# Substitutions in a nanobody against a TIGR03792 family protein

The target is a TIGR03792 family protein from Cyanobacteriota: MVIEWLTFEMAPEHRERFIQADTEIWTAALSQYSGFVSKEIWIDPARENQVTAVIRWSTREAWKSIPGDALEPVAQRFNQALEFDYEMVESREFQVRRFPTTT

The starting nanobody, numbered sequentially along its chain, is: QVQLVESGGGLVQAGGSLRLSCAASGFISRVLVSGWYRQAPGKQRELVAAITVNGDTEYGDSVKGRFTISRGNAKNTVYLQMNSLSVEDTAVYYCARTITNTDDLRNPGNWNYWGQGTQVTVSS

Modelled complex:
Amino acid sequence: MVIEWLTFEMAPEHRERFIQADTEIWTAALSQYSGFVSKEIWIDPARENQVTAVIRWSTREAWKSIPGDALEPVAQRFNQALEFDYEMVESREFQVRRFPTTT
Amino acid sequence: QVQLVESGGGLVQAGGSLRLSCAASGFISRVLVSGWYRQAPGKQRELVAAITVNGDTEYGDSVKGRFTISRGNAKNTVYLQMNSLSVEDTAVYYCARTITNTDDLRNPGNWNYWGQGTQVTVSS
């Protein structure tokens, strides 16, 4: 399992609209791929202008095989829905080394 | 659609310097990597420099130590500082950006946005 970790910046008053549009457009589009496992939105309470998206992919190959030309229309639709500027400021990848134990 | 526009190209003497700039005509979201390619006459387009959203850089072997990629204060602008130029650096230089999560930045097919190119000519 691989984690895609993305941090975005925007005006604080736009943050909730960004999160809503991300769910309706980006999460809806990515969830169509068989490698998509889950997505969470994290908020750092000390950084009101930031939103972090945490996406779980089943394998790195499943994630990396998604063509850029498939993603570009989704990005355009998302940007049209927002009507405000934002910036991606960080992109990280993590590999899950140990999963939580329930017992 | 958003266009990338290069500037700063021209004629320069060997040993000289140039600074290329790349600006987008509008907003591009989720840019993971920005870069510069070049194509000399009769050659394939090759990676010159790349900078990630995190600020990590990669350079082509022939330009390492002489060229520097950087981002401007307005994040929408990318620069290529070219020092110690030689005739071998004569090419059309293209800026490029990708929203694709790829490990292979040396493959031109992995880049989503391209500029029209700016000519750099180094005279001996």
């Amino acid at each position: 399992m691989v984690i895609e970790w993305l941090t975005f910046e925007m005006a604080p008053e736009h943050r909730e609209r960004f999160i809503q549009a991300d769910t309706e457009i980006w999460t809806a589009a990515l969830s169509q791929y068989s490698g998509f496992v889950s997505k969470e939105i994290w908020i750092d309470p000390a950084r009101e202008n930031q939103v972090t998206a945490v996406i779980r992919w089943s394998t790195r190959e499943a994630w990396k095989s998604i063509p850029g030309d498939a993603l570009e229309p989704v990005a355009q639709r998302f940007n049209q829905a927002l009507e405000f500027d934002y910036e991606m400021v960080e992109s990280r990848e993590f590999q899950v080394r140990r999963f939580p134990t329930t017992t | 659609q958003v266009q990338l526009v290069e500037s700063g190209g021209g004629l320069v003497q060997a040993g000289g310097s140039l600074r290329l700039s790349c600006a987008a005509s509008g907003f591009i979201s989720r840019v993971l990597v920005s870069g510069w390619y070049r194509q000399a006459p009769g050659k394939q387009r090759e990676l010159v420099a790349a900078i990630t959203v995190n600020g990590d850089t990669e350079y082509g072997d022939s330009v390492k130590g002489r060229f520097t990629i950087s981002r401007g204060n307005a994040k929408n602008t990318v620069y290529l500082q070219m020092n110690s130029l030689s005739v071998e650096d004569t090419a059309v230089y293209y800026c490029a950006r990708t929203i694709t999560n790829t490990d292979d930045l040396r493959n031109p097919g992995n880049w989503n946005y391209w500029g029209q190119g700016t000519q750099v000519t180094v005279s001996s």

All structures and binding changes here are computed predictions, not lab measurements.

## Round 1: R30N and T100W

The binder's Arg30, in CDR1, rests against target Phe8, Trp26 and Met88, while its Thr100, in CDR3, touches target Gly68. The R30N/T100W variant shows essentially unchanged predicted binding, so the starting design remains the parent sequence.

Asn30 keeps only Met88, while Trp100 hydrogen-bonds to Gly68's backbone and reaches target Asp69. A loss and a gain may be cancelling out.

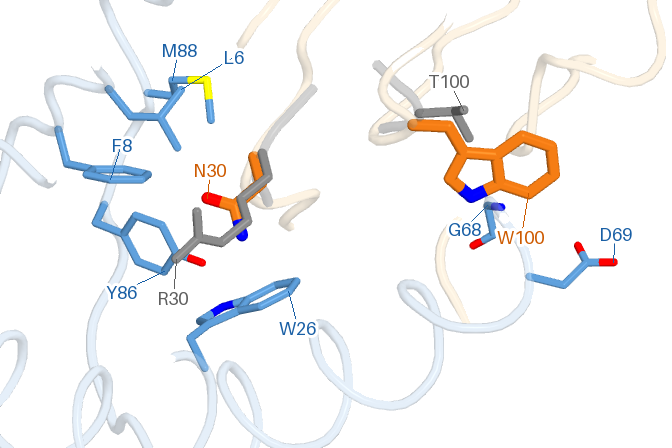
R30N and T100W, with old side chains gray, new ones orange, and target residues including Phe8, Trp26, Gly68 and Met88 blue. The close-ups each come from a single predicted structure, whose polar contacts are dashed; the description keeps to bonds found in a majority of the models.

## Round 2: I99Y

Ile99 in CDR3 lies against target Leu71 and Glu72. After I99Y, the binder is predicted to bind more loosely.

Tyrosine hydrogen-bonds to target Glu72 and Gly68's backbone but gives up Leu71. The polar bonds may not repay that lost hydrophobic contact, and Ile99 stays.

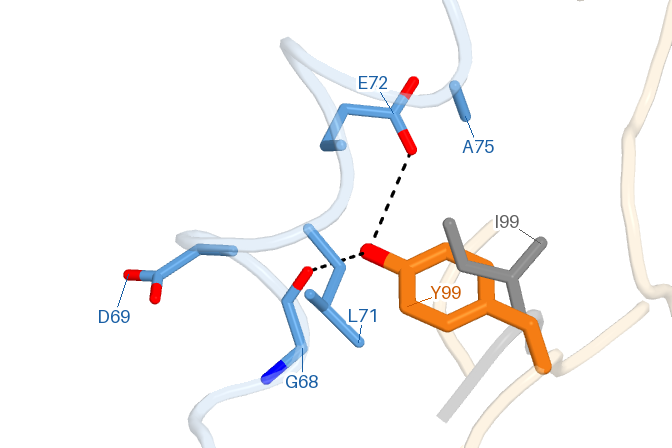
I99Y beside target Gly68, Leu71 and Glu72.

## Round 3: D103E

Asp103 in CDR3 forms a salt bridge with target Arg60. If the binder is given D103E, it is expected to bind about as before.

The longer glutamate keeps the bridge, suggesting that charge matters more than length here. The parent sequence retains aspartate.

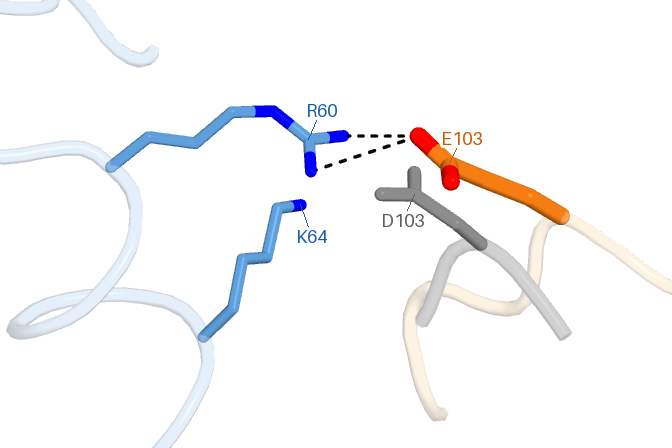
D103E with target Arg60 and Lys64.

## Round 4: N101E

Asn101 in CDR3 contacts target Trp63 and hydrogen-bonds to Lys64. The N101E variant shows poorer predicted binding and is dropped.

Glutamate makes a salt bridge with Lys64 but leaves Trp63, and binder Ile99 and Tyr113 lose contact with target Leu71 and Glu72, respectively. The charge pair seems to cost the loop its fit.

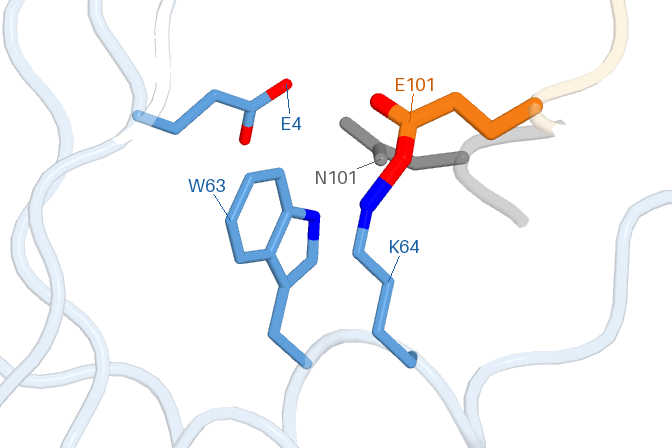
N101E among target Glu4, Trp63 and Lys64.

## Round 5: V31I and T100K

Val31 in CDR1 only grazes target Met88, and the binder's Thr100 sits against target Gly68. After V31I and T100K, the binder is predicted to bind tighter, and both enter the parent sequence.

Lys100 keeps Gly68 and hydrogen-bonds to the backbone of target Lys64 and Ile66, while binder Asp103 gains a salt bridge to Lys64. Lysine's amine suits the carbonyls exposed near a helix end. Ile31 remains peripheral, so Lys100 looks the likelier contributor, though this round cannot separate them.

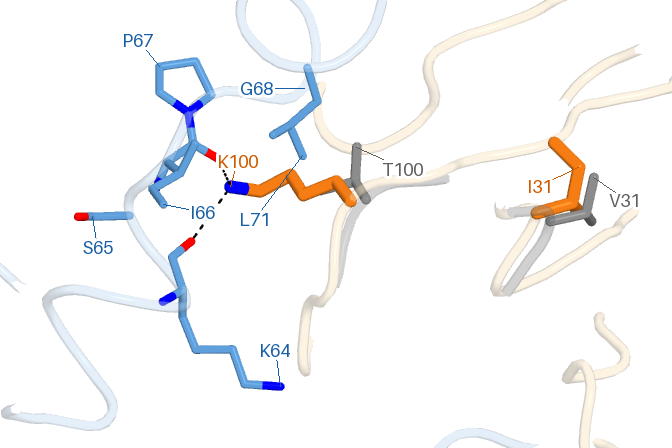
T100K and V31I, with the target stretch from Lys64 to Gly68.

## Round 6: T102V

Thr102 in CDR3 makes only glancing contact with target Lys64. Given T102V, the binder is expected to bind the target worse, so threonine stays.

Valine is just as marginal, but binder Asn112 loses its hydrogen bond to the backbone of target Gly68. The threonine hydroxyl may help shape the loop.

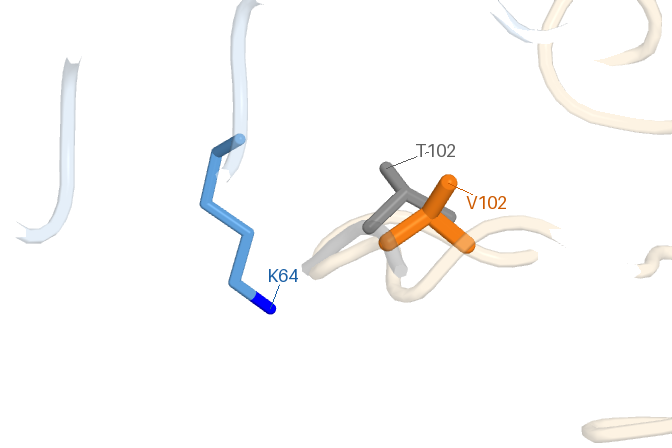
T102V near target Lys64.

## Round 7: I28Y

Ile28 in CDR1 just brushes target Asn79. The I28Y variant shows far poorer predicted binding and is discarded.

No reliable bound arrangement emerges, so contacts cannot explain the loss. The larger ring might disturb CDR1's shape.

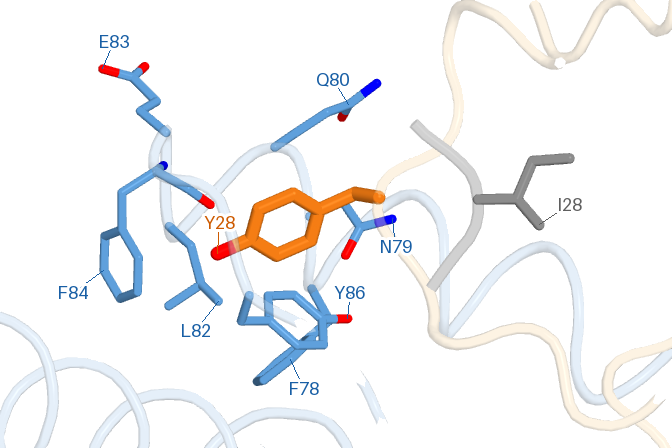
I28Y overlaid on the parent's pose, near target Phe78, Asn79 and Tyr86.

## Round 8: N54L and I99V

Asn54 in CDR2 hydrogen-bonds to the backbone of target Ser91, and binder Ile99 leans on target Leu71. After N54L and I99V, the binder is predicted to bind much more loosely, and neither is kept.

The modelled complex is too uncertain to read. Leucine's side chain cannot hydrogen-bond and valine has less reach, so either could be responsible.

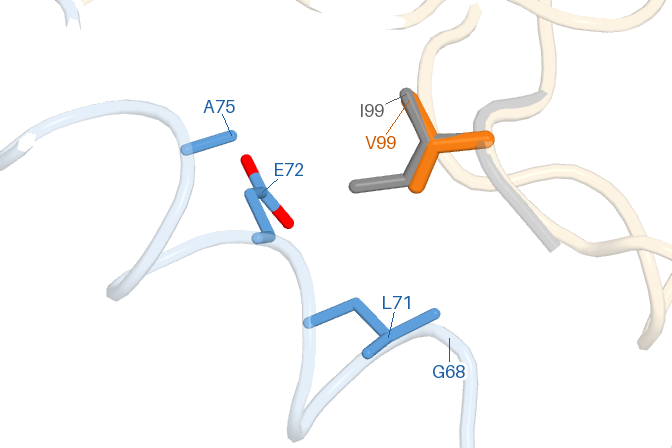
I99V overlaid on the parent's pose, beside target Leu71 and Glu72.

## Round 9: N101G

The binder's Asn101 engages target Trp63 and Lys64. If the binder is given N101G, it is expected to bind far worse, so asparagine remains.

Glycine hardly reaches Lys64, and binder Asp103 and Asn112 lose their bonds to target Lys64 and Gly68, respectively. Removing the side chain probably takes away an anchor and loosens CDR3.

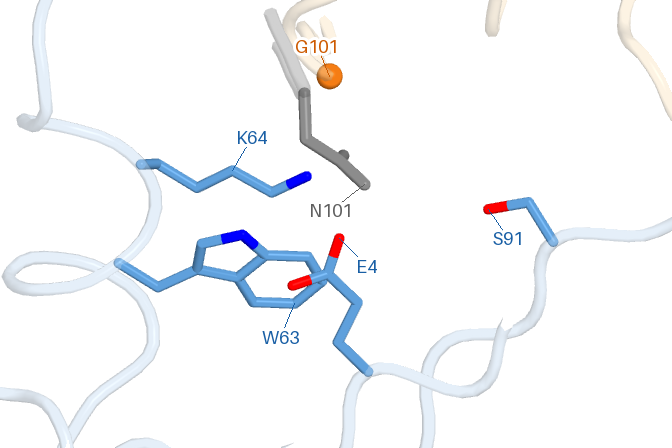
N101G with target Glu4, Trp63 and Lys64.

## Round 10: R30Y

In the parent sequence, Arg30 forms a salt bridge with target Glu4 and lies across Phe8, Trp26 and Met88. The R30Y variant shows better predicted binding and becomes the parent sequence.

Tyrosine gives up the salt bridge, keeps the other contacts and adds target Leu6. This largely nonpolar patch appears to prefer an aromatic ring to a charged group.

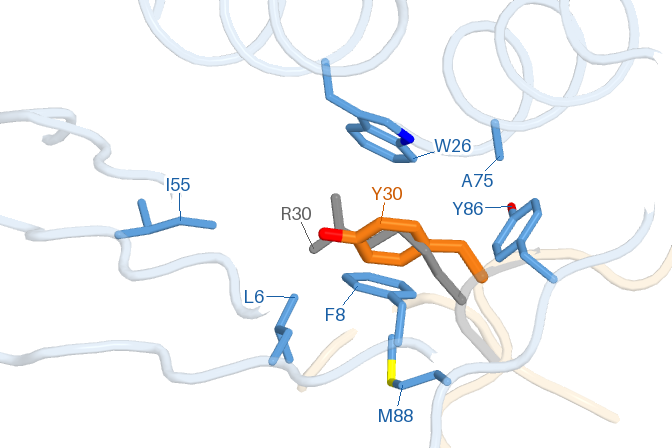
R30Y against target Leu6, Phe8, Trp26 and Met88.

## Round 11: S29T and I31L

In CDR1, Ser29 now only skims target Asn79 and Tyr86, as Ile31 does Met88. After S29T and I31L, the binder is predicted to bind far more loosely, and the pair is dropped.

Thr29 hydrogen-bonds to Asn79 and Tyr86, but Leu31 finds no stable partner, and binder Lys100 loses its bonds to the target backbone. Either substitution might shift how the nanobody sits.

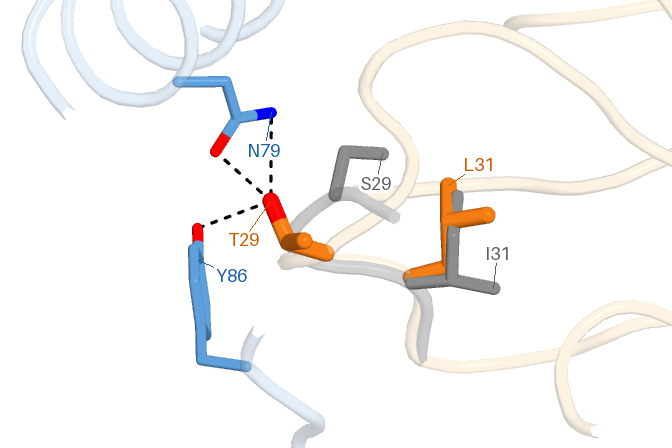
S29T and I31L, with target Asn79 and Tyr86.

## Round 12: L32F

Leu32 in CDR1 rests on target Met88. Given L32F, the binder is expected to bind much as before, so leucine stays.

Phenylalanine also reaches target Leu6 and Ser91, but binder Lys100 and Asp103 lose their bonds to target Ile66 and Lys64, respectively. Gains in CDR1 may be offset in CDR3.

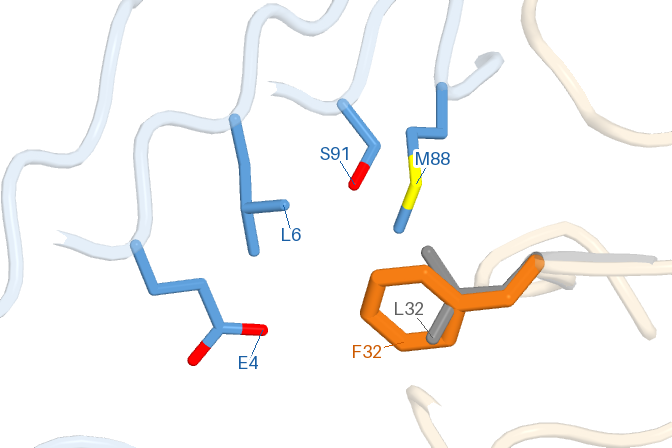
L32F beside target Leu6, Met88 and Ser91.

## Round 13: S29G

The binder's Ser29 sits at the fringe of target Asn79 and Tyr86. The S29G variant shows better computed binding and is carried forward.

Gly29 makes a backbone-to-backbone hydrogen bond with target Met88, and binder Phe27 settles against target Asp85 and Tyr86. Glycine's small size and flexibility probably let the main chains approach.

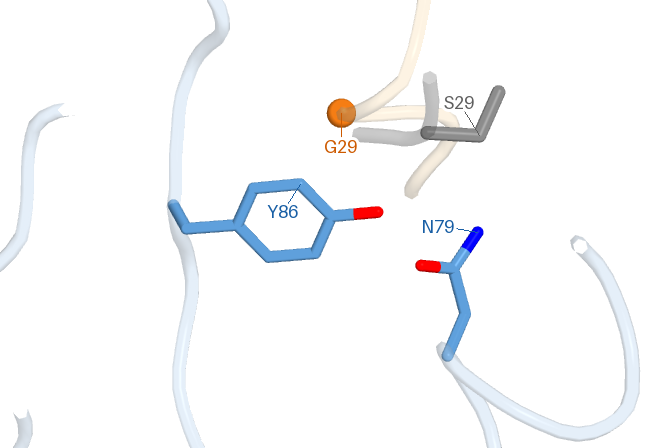
S29G near target Asn79 and Tyr86.

## Round 14: N101I

The binder's Asn101 now hydrogen-bonds to target Glu4 and Lys64 while touching Trp63. After N101I, the binder is predicted to bind much more loosely, and the parent sequence stands.

Isoleucine touches Trp63 and Lys64 but cannot replace the hydrogen bonds. With glutamate and glycine also faring worse, this site seems to want a compact, neutral, polar side chain.

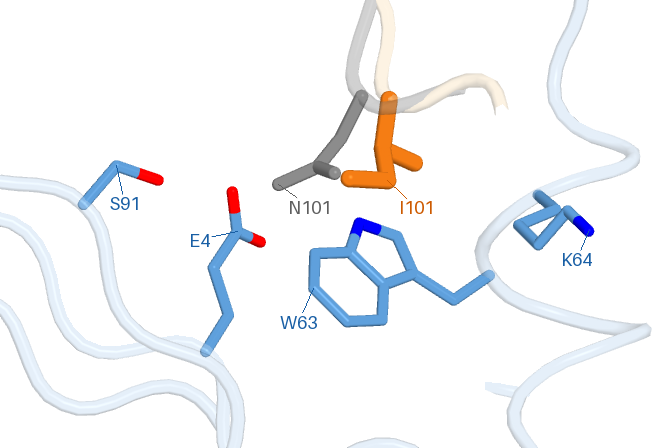
N101I among target Glu4, Trp63 and Lys64.

## Round 15: G29S and K100W

Binder Gly29 bonds to the target backbone at Met88, and binder Lys100 does so at Lys64 and Ile66. If the binder is given G29S and K100W, it is expected to bind far worse, so neither is adopted.

Ser29 makes only faint contacts, and Trp100 lies along target Lys64, Ile66, Gly68 and Leu71. Losing hydrogen bonds in both loops plausibly explains the drop.

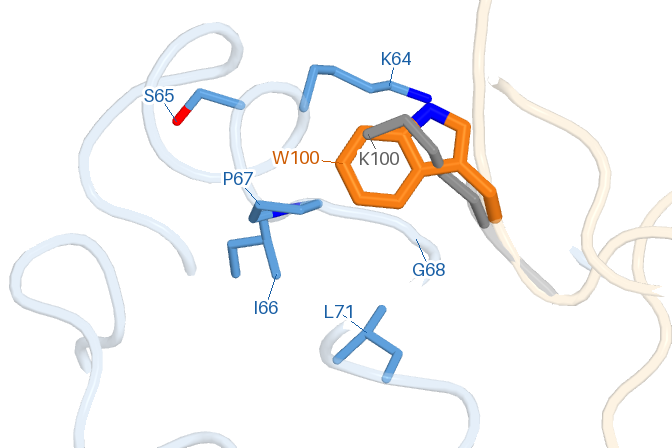
K100W in the double variant, with target Lys64, Ile66, Gly68 and Leu71.

## Round 16: K100W

Here only binder Lys100 changes, the residue bonded to the backbone of target Lys64 and Ile66. The K100W variant shows poorer predicted binding, and lysine stays.

Tryptophan bonds to Ile66 and touches target Pro67 and Gly68, but the bond to Lys64's backbone goes, as does binder Asp103's bridge to Lys64. Bulk apparently cannot replace that polar network. The milder loss suggests G29S also hurts in round 15.

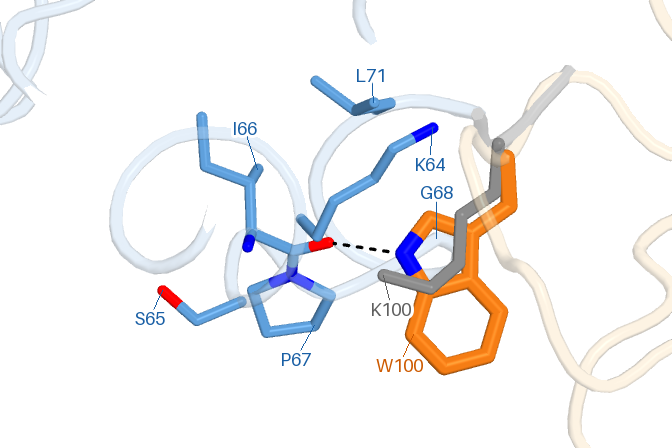
K100W alone, with target Lys64, Ile66, Pro67 and Gly68.

## Round 17: L32G

The binder's Leu32 lies against target Met88. After L32G, the binder is predicted to bind more loosely, and leucine is retained.

Glycine scarcely meets Met88, and binder Asn101 loses its bond to target Glu4. Since phenylalanine is tolerated, this position probably needs hydrophobic bulk.

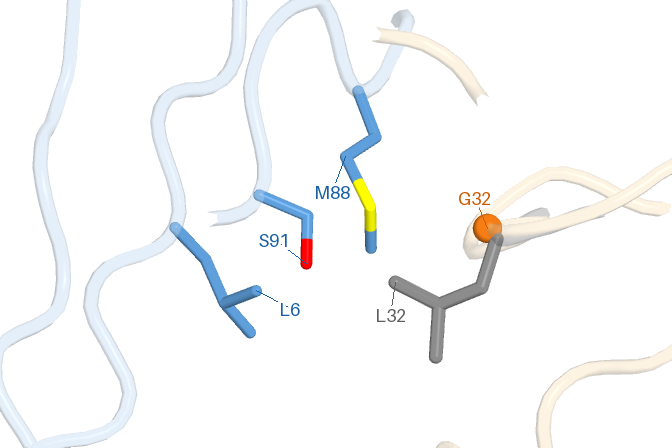
L32G near target Leu6, Met88 and Ser91.

## What this target wants from a binder

The best design carries S29G, R30Y, V31I and T100K. It is predicted to bind far better than the start, with a confidently modelled interface.

Its sequence is: QVQLVESGGGLVQAGGSLRLSCAASGFIGYILVSGWYRQAPGKQRELVAAITVNGDTEYGDSVKGRFTISRGNAKNTVYLQMNSLSVEDTAVYYCARTIKNTDDLRNPGNWNYWGQGTQVTVSS

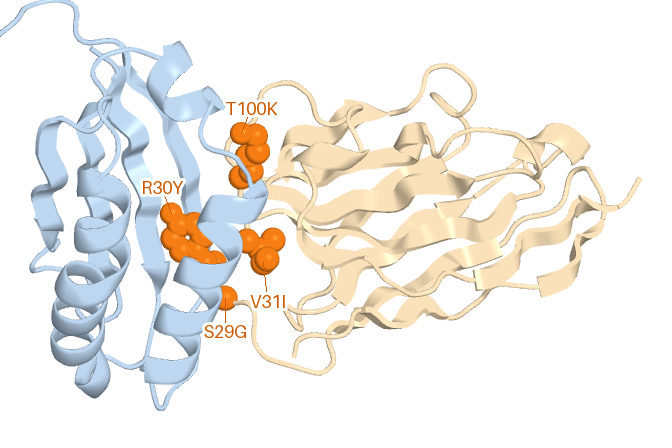
The final complex, with the target pale blue, the binder pale orange, and S29G, R30Y, V31I and T100K as orange spheres.

In CDR1, the predictions favor glycine at 29 for backbone pairing with target Met88, tyrosine at 30 for the target's Leu6, Phe8 and Trp26 patch, and a sizeable hydrophobic residue at 32. Binder Phe27 covers target Tyr86, while CDR2's Val53 and Asn54 hold the target strand from Met88 to Ser91.

In CDR3, they favor isoleucine at 99 against target Leu71, lysine at 100 for the target backbone at Lys64 and Ile66, asparagine at 101 between target Glu4 and Lys64, and an acidic residue at 103 facing target Arg60.

They argue against trading the polar residues at 100 and 101 for hydrophobic ones, or stripping the side chain from 32 or 101. Even binder Ile28 and Thr102, with little target contact, deserve caution. A new local contact often brings no predicted gain when others are lost elsewhere.